The binder covered a mixed surface on its target, the T/G mismatch-specific endonuclease of Actinomycetes: a helix bearing both nonpolar and acidic side chains, and a neighbouring strand bordered by charged residues.

Target sequence: MTAQTFVSPPVSAAARSTMRANRGRDTGPELAIRSRLHRAGLRYRVDLPLPFDRRRRADLGFTRVGLYVFVDGCFWHGCPKHFVIPKTRTDFWVAKIESNRRRDRDTDDRLRELGATPLRIWEHTPAAVACDLIRATYFELAVPGRL

Starting minibinder, 94 residues: DERFKEIAKKVLRAMNDGAEDPKAAISDEELVESVRFLAEKSPRARARYDRIFPGGATDAEIVRYARENGRAALAALLAALPHFFPLYPRDVDQ

Here is the predicted structure of the unmutated complex.
Amino acid sequence: MTAQTFVSPPVSAAARSTMRANRGRDTGPELAIRSRLHRAGLRYRVDLPLPFDRRRRADLGFTRVGLYVFVDGCFWHGCPKHFVIPKTRTDFWVAKIESNRRRDRDTDDRLRELGATPLRIWEHTPAAVACDLIRATYFELAVPGRL
Amino acid sequence: DERFKEIAKKVLRAMNDGAEDPKAAISDEELVESVRFLAEKSPRARARYDRIFPGGATDAEIVRYARENGRAALAALLAALPHFFPLYPRDVDQ
Repeated sequence: MTAQTFVSPPVSAAARSTMRANRGRDTGPELAIRSRLHRAGLRYRVDLPLPFDRRRRADLGFTRVGLYVFVDGCFWHGCPKHFVIPKTRTDFWVAKIESNRRRDRDTDDRLRELGATPLRIWEHTPAAVACDLIRATYFELAVPGRL
Repeated sequence: DERFKEIAKKVLRAMNDGAEDPKAAISDEELVESVRFLAEKSPRARARYDRIFPGGATDAEIVRYARENGRAALAALLAALPHFFPLYPRDVDQ
């Protein structure tokens, strides 16, 4: 693999994100979280369809407690830390990111209306921190009356 | 409520910036304020507090626990946020 393979990343990295970025040799952010959750003994579902719209999916889910976890790509959702607005087709990309963020909010609101709990995390969040947040949220939801 | 929101937003910003220890973004005083606020306002947080500190706790004991159990303390804080105000951890400033 040459350095030139990684020279044109913005749209190409986004296109490669159909592959959920960093698959293969390197553990992607989602896989790192899943590995930690597995070692902690939590039984999660992957790519879980949402109860109000089967075409929308959570990256991870815990149906028993109604917890739906989204690990959002920095590129597609306009992470303020890693996203750089392309100088070409700027209006298109601004509108695309805003559209994605609006859909994210709609999804989260609909889940909450059903009594479910959405949890939305940037992919650049350290896996240990993300796992701790997911575990804590899971147990907060799982323990009736005492927590 | 506004004080707790301010504290929570500091932690969320640190998390969104990729910090390994987002709670380091807040002071010992802010840690204590958040723990006591949650225990006052949330029956679940109260039950957790009573389990950890069965006779109550001094501010120093709260700080020591949170520093020694940082991931658990952080996780408890962040899990409680949606119950108090409509925040999306990813979009903390919106």

At the outset, binder Met15, Pro22, Leu78 and Ala79 lay against that helix, while binder Arg90 formed salt bridges with target Asp72 and Asp104. However plausible, all structures and binding effects here were computed, not measured. Each variant carried mutations in the binder and was compared with the reference, the best design up to that point.

## Variant 1: Arg44 and Leu87

Predicted binding deteriorated after mutation of arginine 44 to methionine and leucine 87 to glutamine. Arg44 had hydrogen-bonded to the backbone of target Glu140, which a methionine side chain cannot do, while Leu87 had only grazed target Arg112. The lost bond may have mattered, but the variant could not be placed reliably and neither mutation was tested alone.

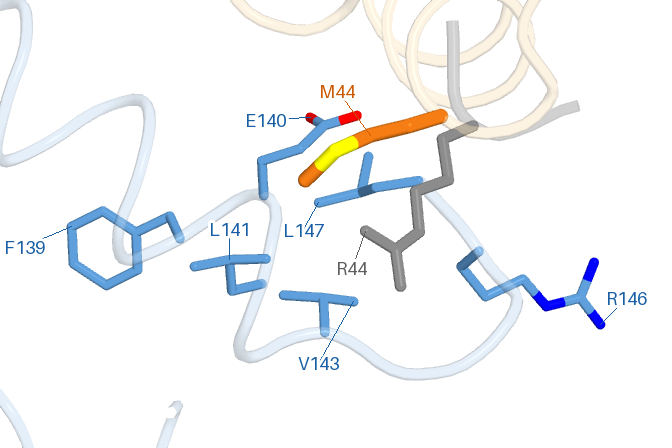
Arginine 44 to methionine, overlaid on the reference pose near target Phe139 and Glu140, with the old side chain gray, the new one orange and target residues blue. Dashes in these pictures mark polar contacts in a single prediction; the description keeps to bonds found in a majority of the models.

## Variant 2: Asp21

Changing aspartate 21 to asparagine rendered the binder far less potent in the prediction. Asp21 had no stable contact with the target, and the variant's position was uncertain, so contacts did not explain the cost of removing this charge.

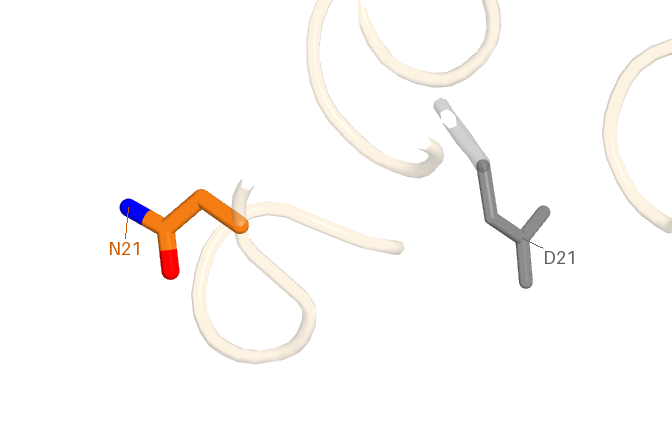
Aspartate 21 to asparagine on the reference pose, with no target residue near enough to draw.

## Variant 3: Pro89

Next came proline 89 to glutamate, with a large predicted loss of affinity. Pro89 had brushed target Leu119 and Arg120, and no dependable pose emerged without it. Its rigid ring may have shaped the loop that presented binder Arg90.

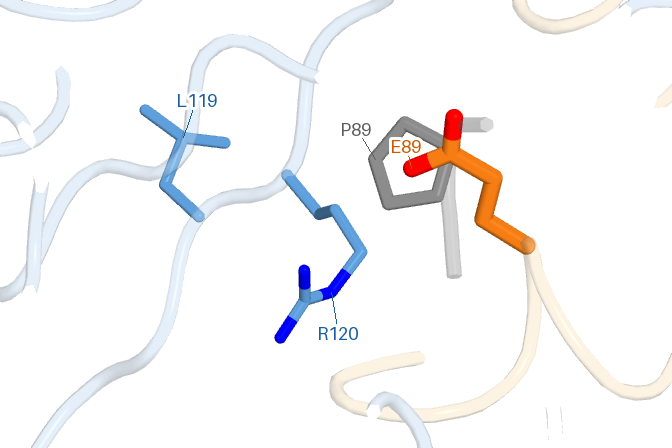
Proline 89 to glutamate on the reference pose, beside target Leu119 and Arg120.

## Variant 4: Pro86

Modelled binding improved greatly after mutation of proline 86 to glycine. Neither residue held a steady target contact, but the binder shifted. Its Asp91 gained a salt bridge with target Arg112, Pro89 settled against target Leu119, and Arg44 hydrogen-bonded to the backbone of target Phe139. Binder Tyr88 gave up target Arg105, Asp108 and Asp109. Glycine permits backbone angles that proline forbids, which perhaps let the loop seat better. This variant became the reference.

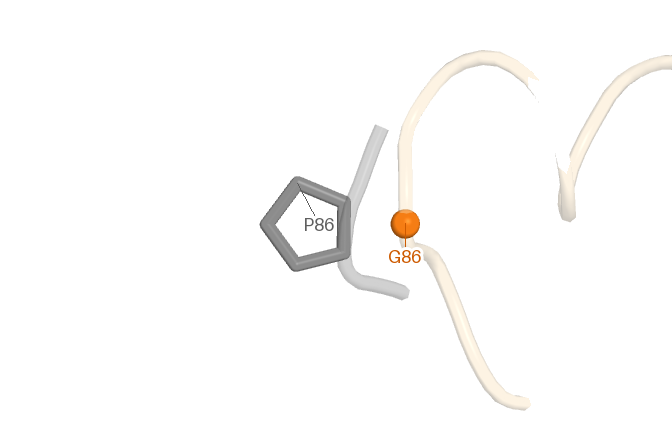
Proline 86 to glycine, with the old binder overlaid on the new pose.

## Variant 5: His83

Mutating histidine 83 to aspartate made the binder much less potent, as computed. His83 had lightly touched target Glu140 and Leu141. A carboxylate there might repel the glutamate, although no trustworthy pose was available to show this.

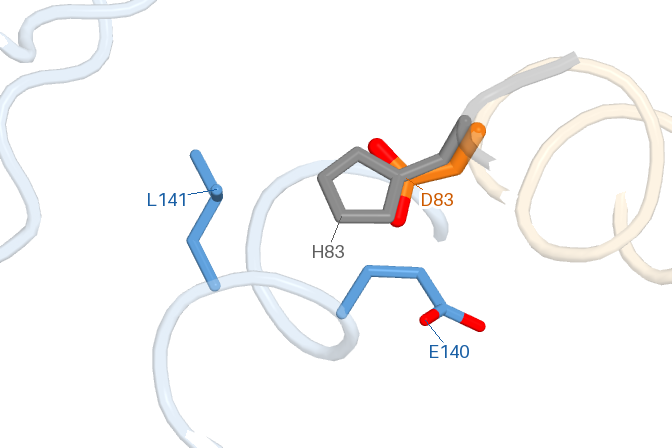
Histidine 83 to aspartate on the reference pose, near target Glu140 and Leu141.

## Variant 6: Gly18 and Tyr88

For glycine 18 to leucine with tyrosine 88 to glutamine, the predicted outcome was a large loss of affinity. Tyr88 had rested on target Arg112, whereas Gln88 hydrogen-bonded to the backbone of target Pro118 and Arg120. Leu18 lacked glycine's light contact with target His124 and Pro126. The pose shifted, and binder Asn16 let go of target Trp122 and His124. The new hydrogen bonds apparently could not offset the losses.

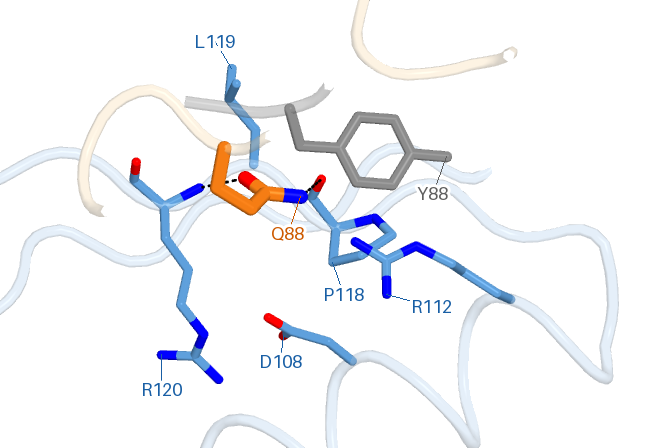
Tyrosine 88 to glutamine, with target Arg112, Pro118, Leu119 and Arg120.

## Variant 7: Gly18 and Arg71

Computed binding deteriorated sharply after glycine 18 to serine and arginine 71 to leucine. The complex was poorly defined, but leucine could not have kept Arg71's salt bridge with target Asp132. Both replacements of Gly18 had now fared badly, suggesting that its loop needed glycine, though each came with another mutation.

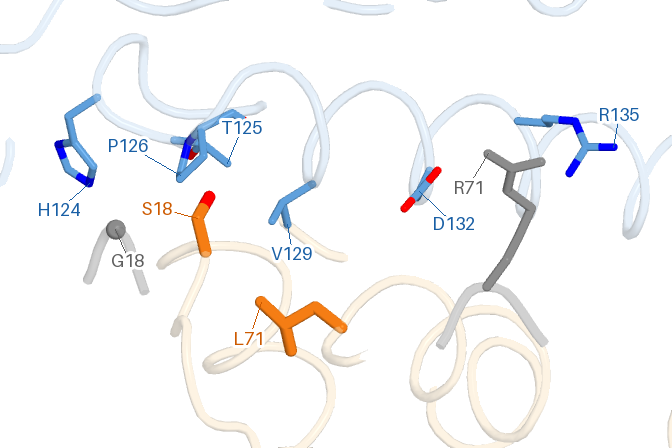
Glycine 18 to serine and arginine 71 to leucine on the reference pose, near target His124, Pro126 and Asp132.

## Variant 8: Pro89

Proline 89 to leucine left the binder far less potent in the model. Pro89 had by now been lying against target Leu119, and the leucine variant found no convincing placement. With charged and nonpolar replacements both costly, proline's backbone geometry seemed the likelier requirement.

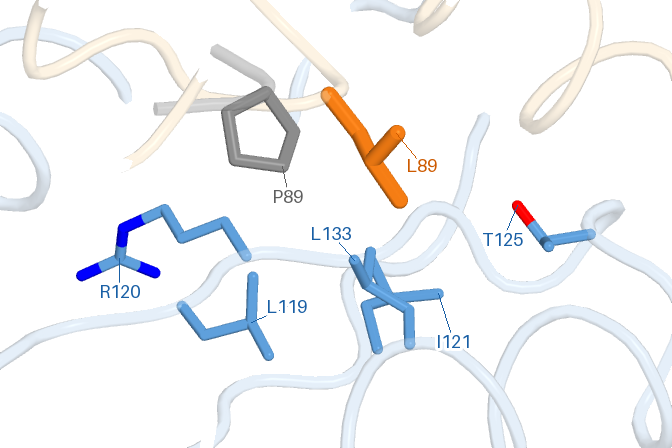
Proline 89 to leucine, with target Leu119, Ile121 and Leu133.

## Variant 9: Lys23

Lysine 23 to tryptophan brought a predicted gain of affinity. Neither side chain engaged the target steadily, so the effect was presumably indirect. Binder Ser42 gained a hydrogen bond to target Glu140, and binder Ala79 and His83 met target Asp132 and Leu141, respectively. Losses included the salt bridge from binder Arg71 to target Asp132, which thus appeared dispensable. Trp23 joined Gly86 in the reference.

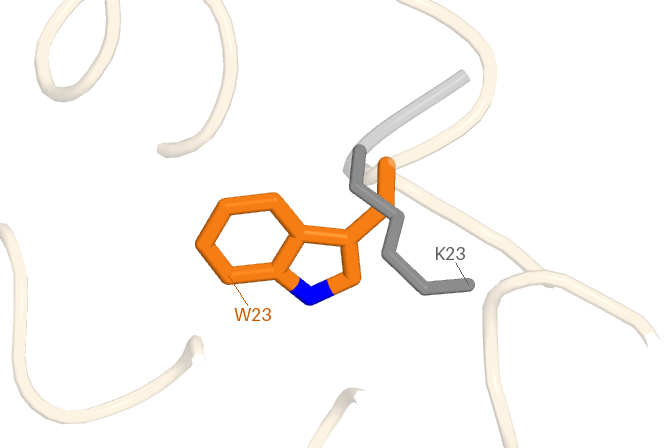
Lysine 23 to tryptophan, with no target residue close enough to show.

## Variant 10: Phe84

Predicted binding weakened after mutation of phenylalanine 84 to histidine. The phenyl ring had lain against target Glu140, whereas the smaller, more polar histidine kept no lasting contact. Glutamate has a short hydrocarbon stem, which may have suited a nonpolar partner.

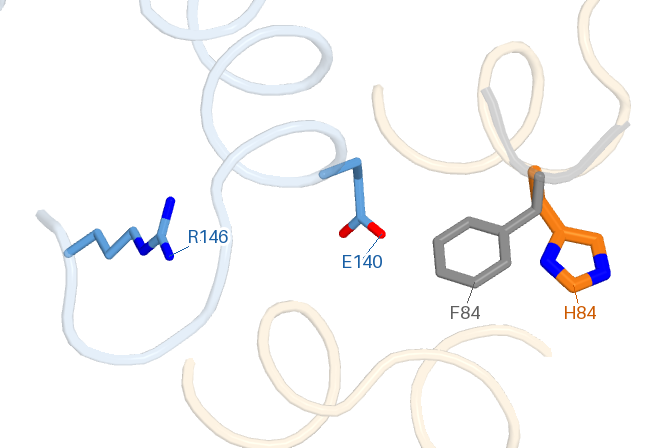
Phenylalanine 84 to histidine, near target Glu140 and Arg146.

## Variant 11: Pro82

Proline 82 to leucine rendered the binder about equally potent in the prediction. Unlike proline, the leucine just reached target Leu133. Binder Met15 and Arg71 recovered earlier contacts, while binder Ser42 and Ala80 lost theirs with target Glu140. The changes seemingly balanced, and the reference kept Pro82.

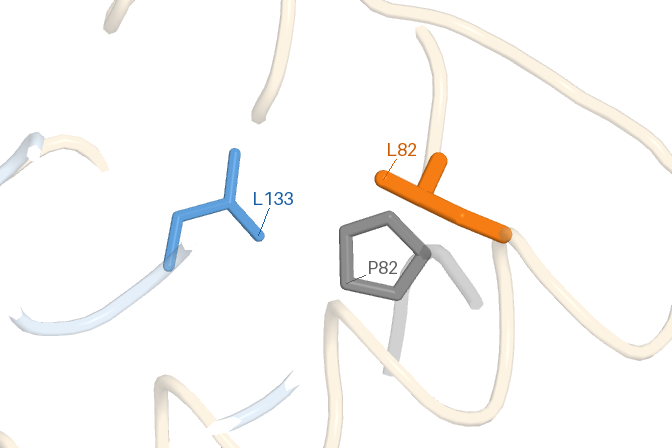
Proline 82 to leucine, beside target Leu133.

## Variant 12: Ala76

For alanine 76 to leucine, the computed outcome was a large loss of affinity. Alanine had skimmed target Ala136, and leucine pressed against it. Further along the same binder helix, Ala80 and Phe84 lost contact with target Glu140, suggesting that the added bulk disturbed how the two helices met.

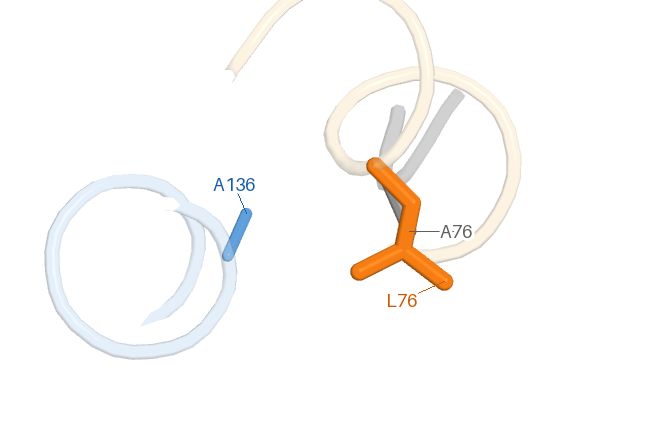
Alanine 76 to leucine at target Ala136, with the old binder overlaid on the new pose.

## Variant 13: Phe84

Modelled binding deteriorated after phenylalanine 84 to tyrosine. Like histidine, tyrosine lost the contact with target Glu140. One replacement was smaller and the other larger, so their shared polarity was a more plausible cause than size.

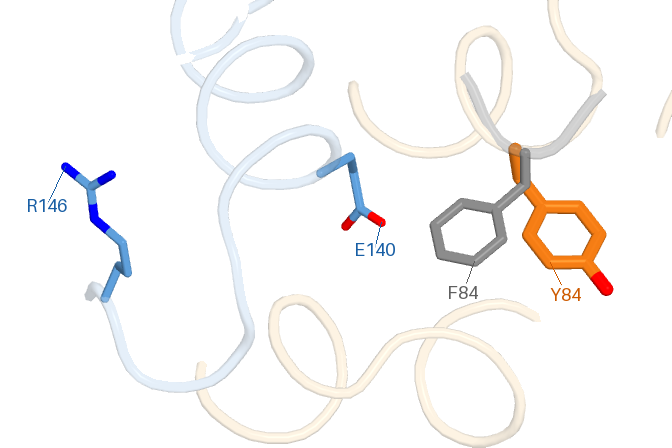
Phenylalanine 84 to tyrosine, near target Glu140 and Arg146.

## Variant 14: Phe4 and Leu87

Phenylalanine 4 to lysine, together with leucine 87 to methionine, made the binder more potent by prediction. Neither position, in the first helix or the terminal loop, touched the target consistently before or after. Binder Pro82 now met target Leu133 and Tyr88 met target Thr137, while Pro89 left target Leu119 and Asp93 lost a hydrogen bond to target Trp122. Neither mutation could be credited alone, and both entered the reference.

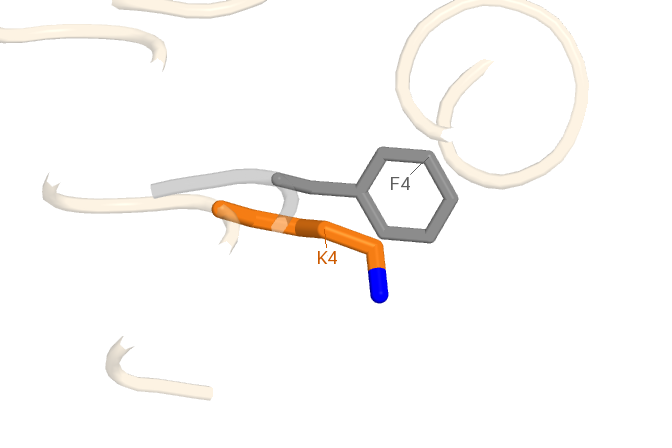
Phenylalanine 4 to lysine, with no target residue within drawing range.

## Variant 15: Pro22

Proline 22 to tryptophan gave a large predicted loss of affinity. Pro22 had made a compact nonpolar contact with target Val129. The variant had no reliable pose, leaving crowding by the indole and loss of loop rigidity as possible explanations.

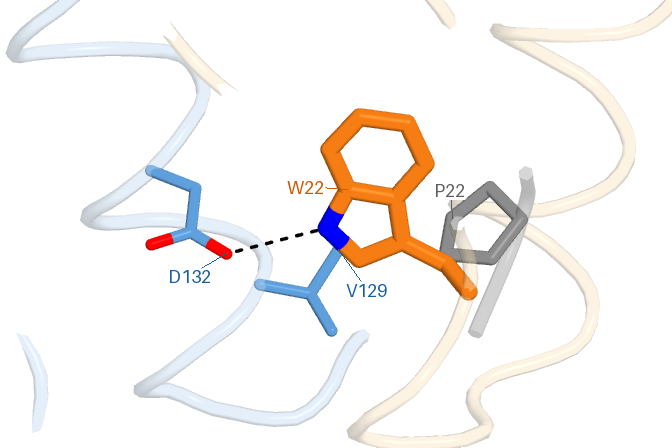
Proline 22 to tryptophan, near target Val129 and Asp132.

## Variant 16: Pro22 and Pro43

Computed binding fell steeply after proline 22 to valine and proline 43 to tryptophan. Val22 still met target Val129, and Trp43 lay on target Pro144, whereas Pro43 had grazed target Arg146. Elsewhere, binder Pro82 and Pro89 parted from target Leu133 and Ile121, respectively. A need for rigidity at position 22 would fit both of its replacements, but Trp43 might also have been responsible here.

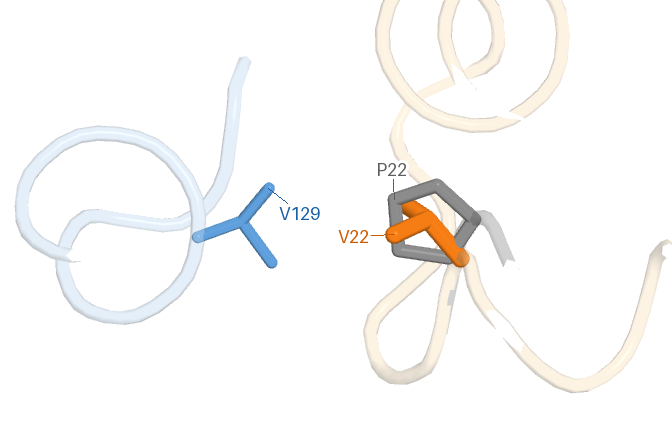
Proline 22 to valine, beside target Val129.

## Variant 17: Asp91

Aspartate 91 to glutamate rendered the binder far less potent in the model. Asp91 had paired with target Arg112 while sitting near the like charge of target Asp108. An extra methylene may have upset that balance, although the new arrangement could not be established.

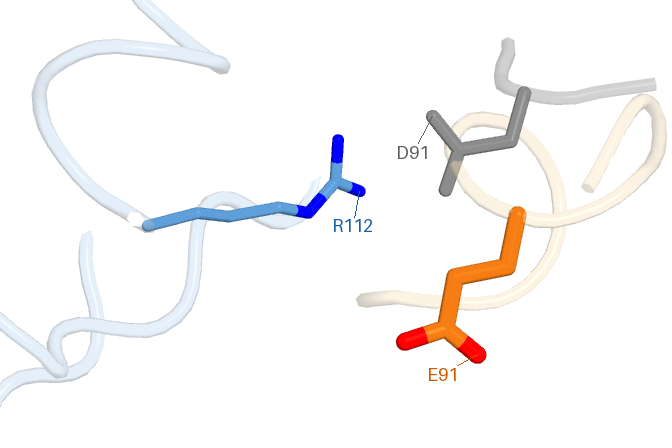
Aspartate 91 to glutamate on the reference pose, beside target Arg112.

## Variant 18: Ser42 and Arg90

For serine 42 to phenylalanine with arginine 90 to lysine, the predicted outcome was a large loss of affinity. Ser42 had hydrogen-bonded to target Glu140, which a phenyl ring cannot do. Arg90 had bridged target Asp72 and Asp104 while lying along target Arg120, Ile121 and Trp122. Lysine keeps the charge but lacks the broad, flat guanidinium group. Either change could have mattered, and no credible pose emerged to help separate them.

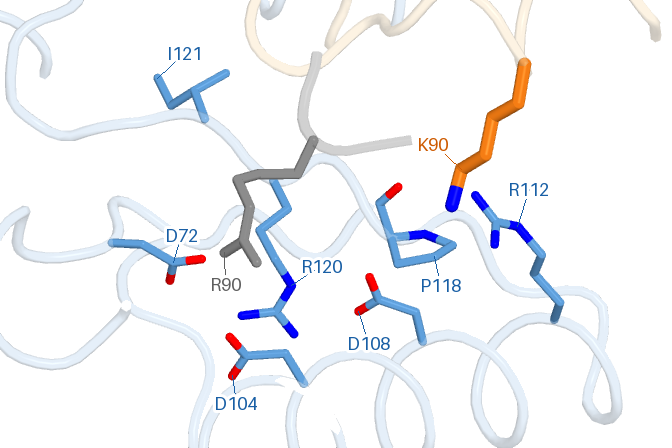
Arginine 90 to lysine on the reference pose, with target Asp72, Asp104, Arg120 and Ile121.

## What the predictions favored

The best design was variant 14, predicted to bind far better than the start. It carried Lys4, Trp23, Gly86 and Met87, none in steady contact with the target, so the gains probably came from how the interface was presented.

Final sequence: DERKKEIAKKVLRAMNDGAEDPWAAISDEELVESVRFLAEKSPRARARYDRIFPGGATDAEIVRYARENGRAALAALLAALPHFFGMYPRDVDQ

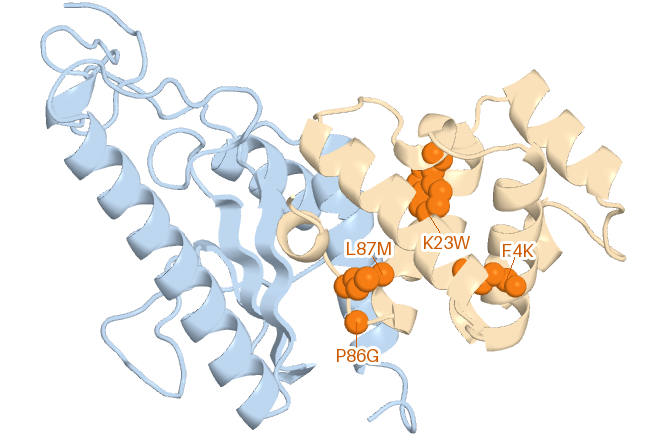
The final complex, with the target pale blue, the binder pale orange and side chains differing from the start as orange spheres.

Around the target's strand, the predictions favored a binder loop with arginine at 90 for target Asp72 and Asp104, the short aspartate at 91 for target Arg112, proline at 89 and glycine at 86. Binder Tyr88 and Asn16 added packing against target Leu119 and Trp122, respectively.

Along the target's helix, they favored nonpolar binder Met15 and Pro22 against target Val129, and a small side chain at binder position 76. Around target Glu140, the preferred binder offered a hydroxyl at 42, histidine at 83 and a nonpolar ring at 84. Support for Ser42, Tyr88 and Arg90 came only from contacts and paired mutations, and Met15 and Asn16 were never varied.

The predictions argued against an acid at binder position 83, bulk at 76, polar rings at 84 and replacing Pro22, Pro89 or possibly Gly18. They also disfavored two conservative changes, neutralizing Asp21 and lengthening Asp91.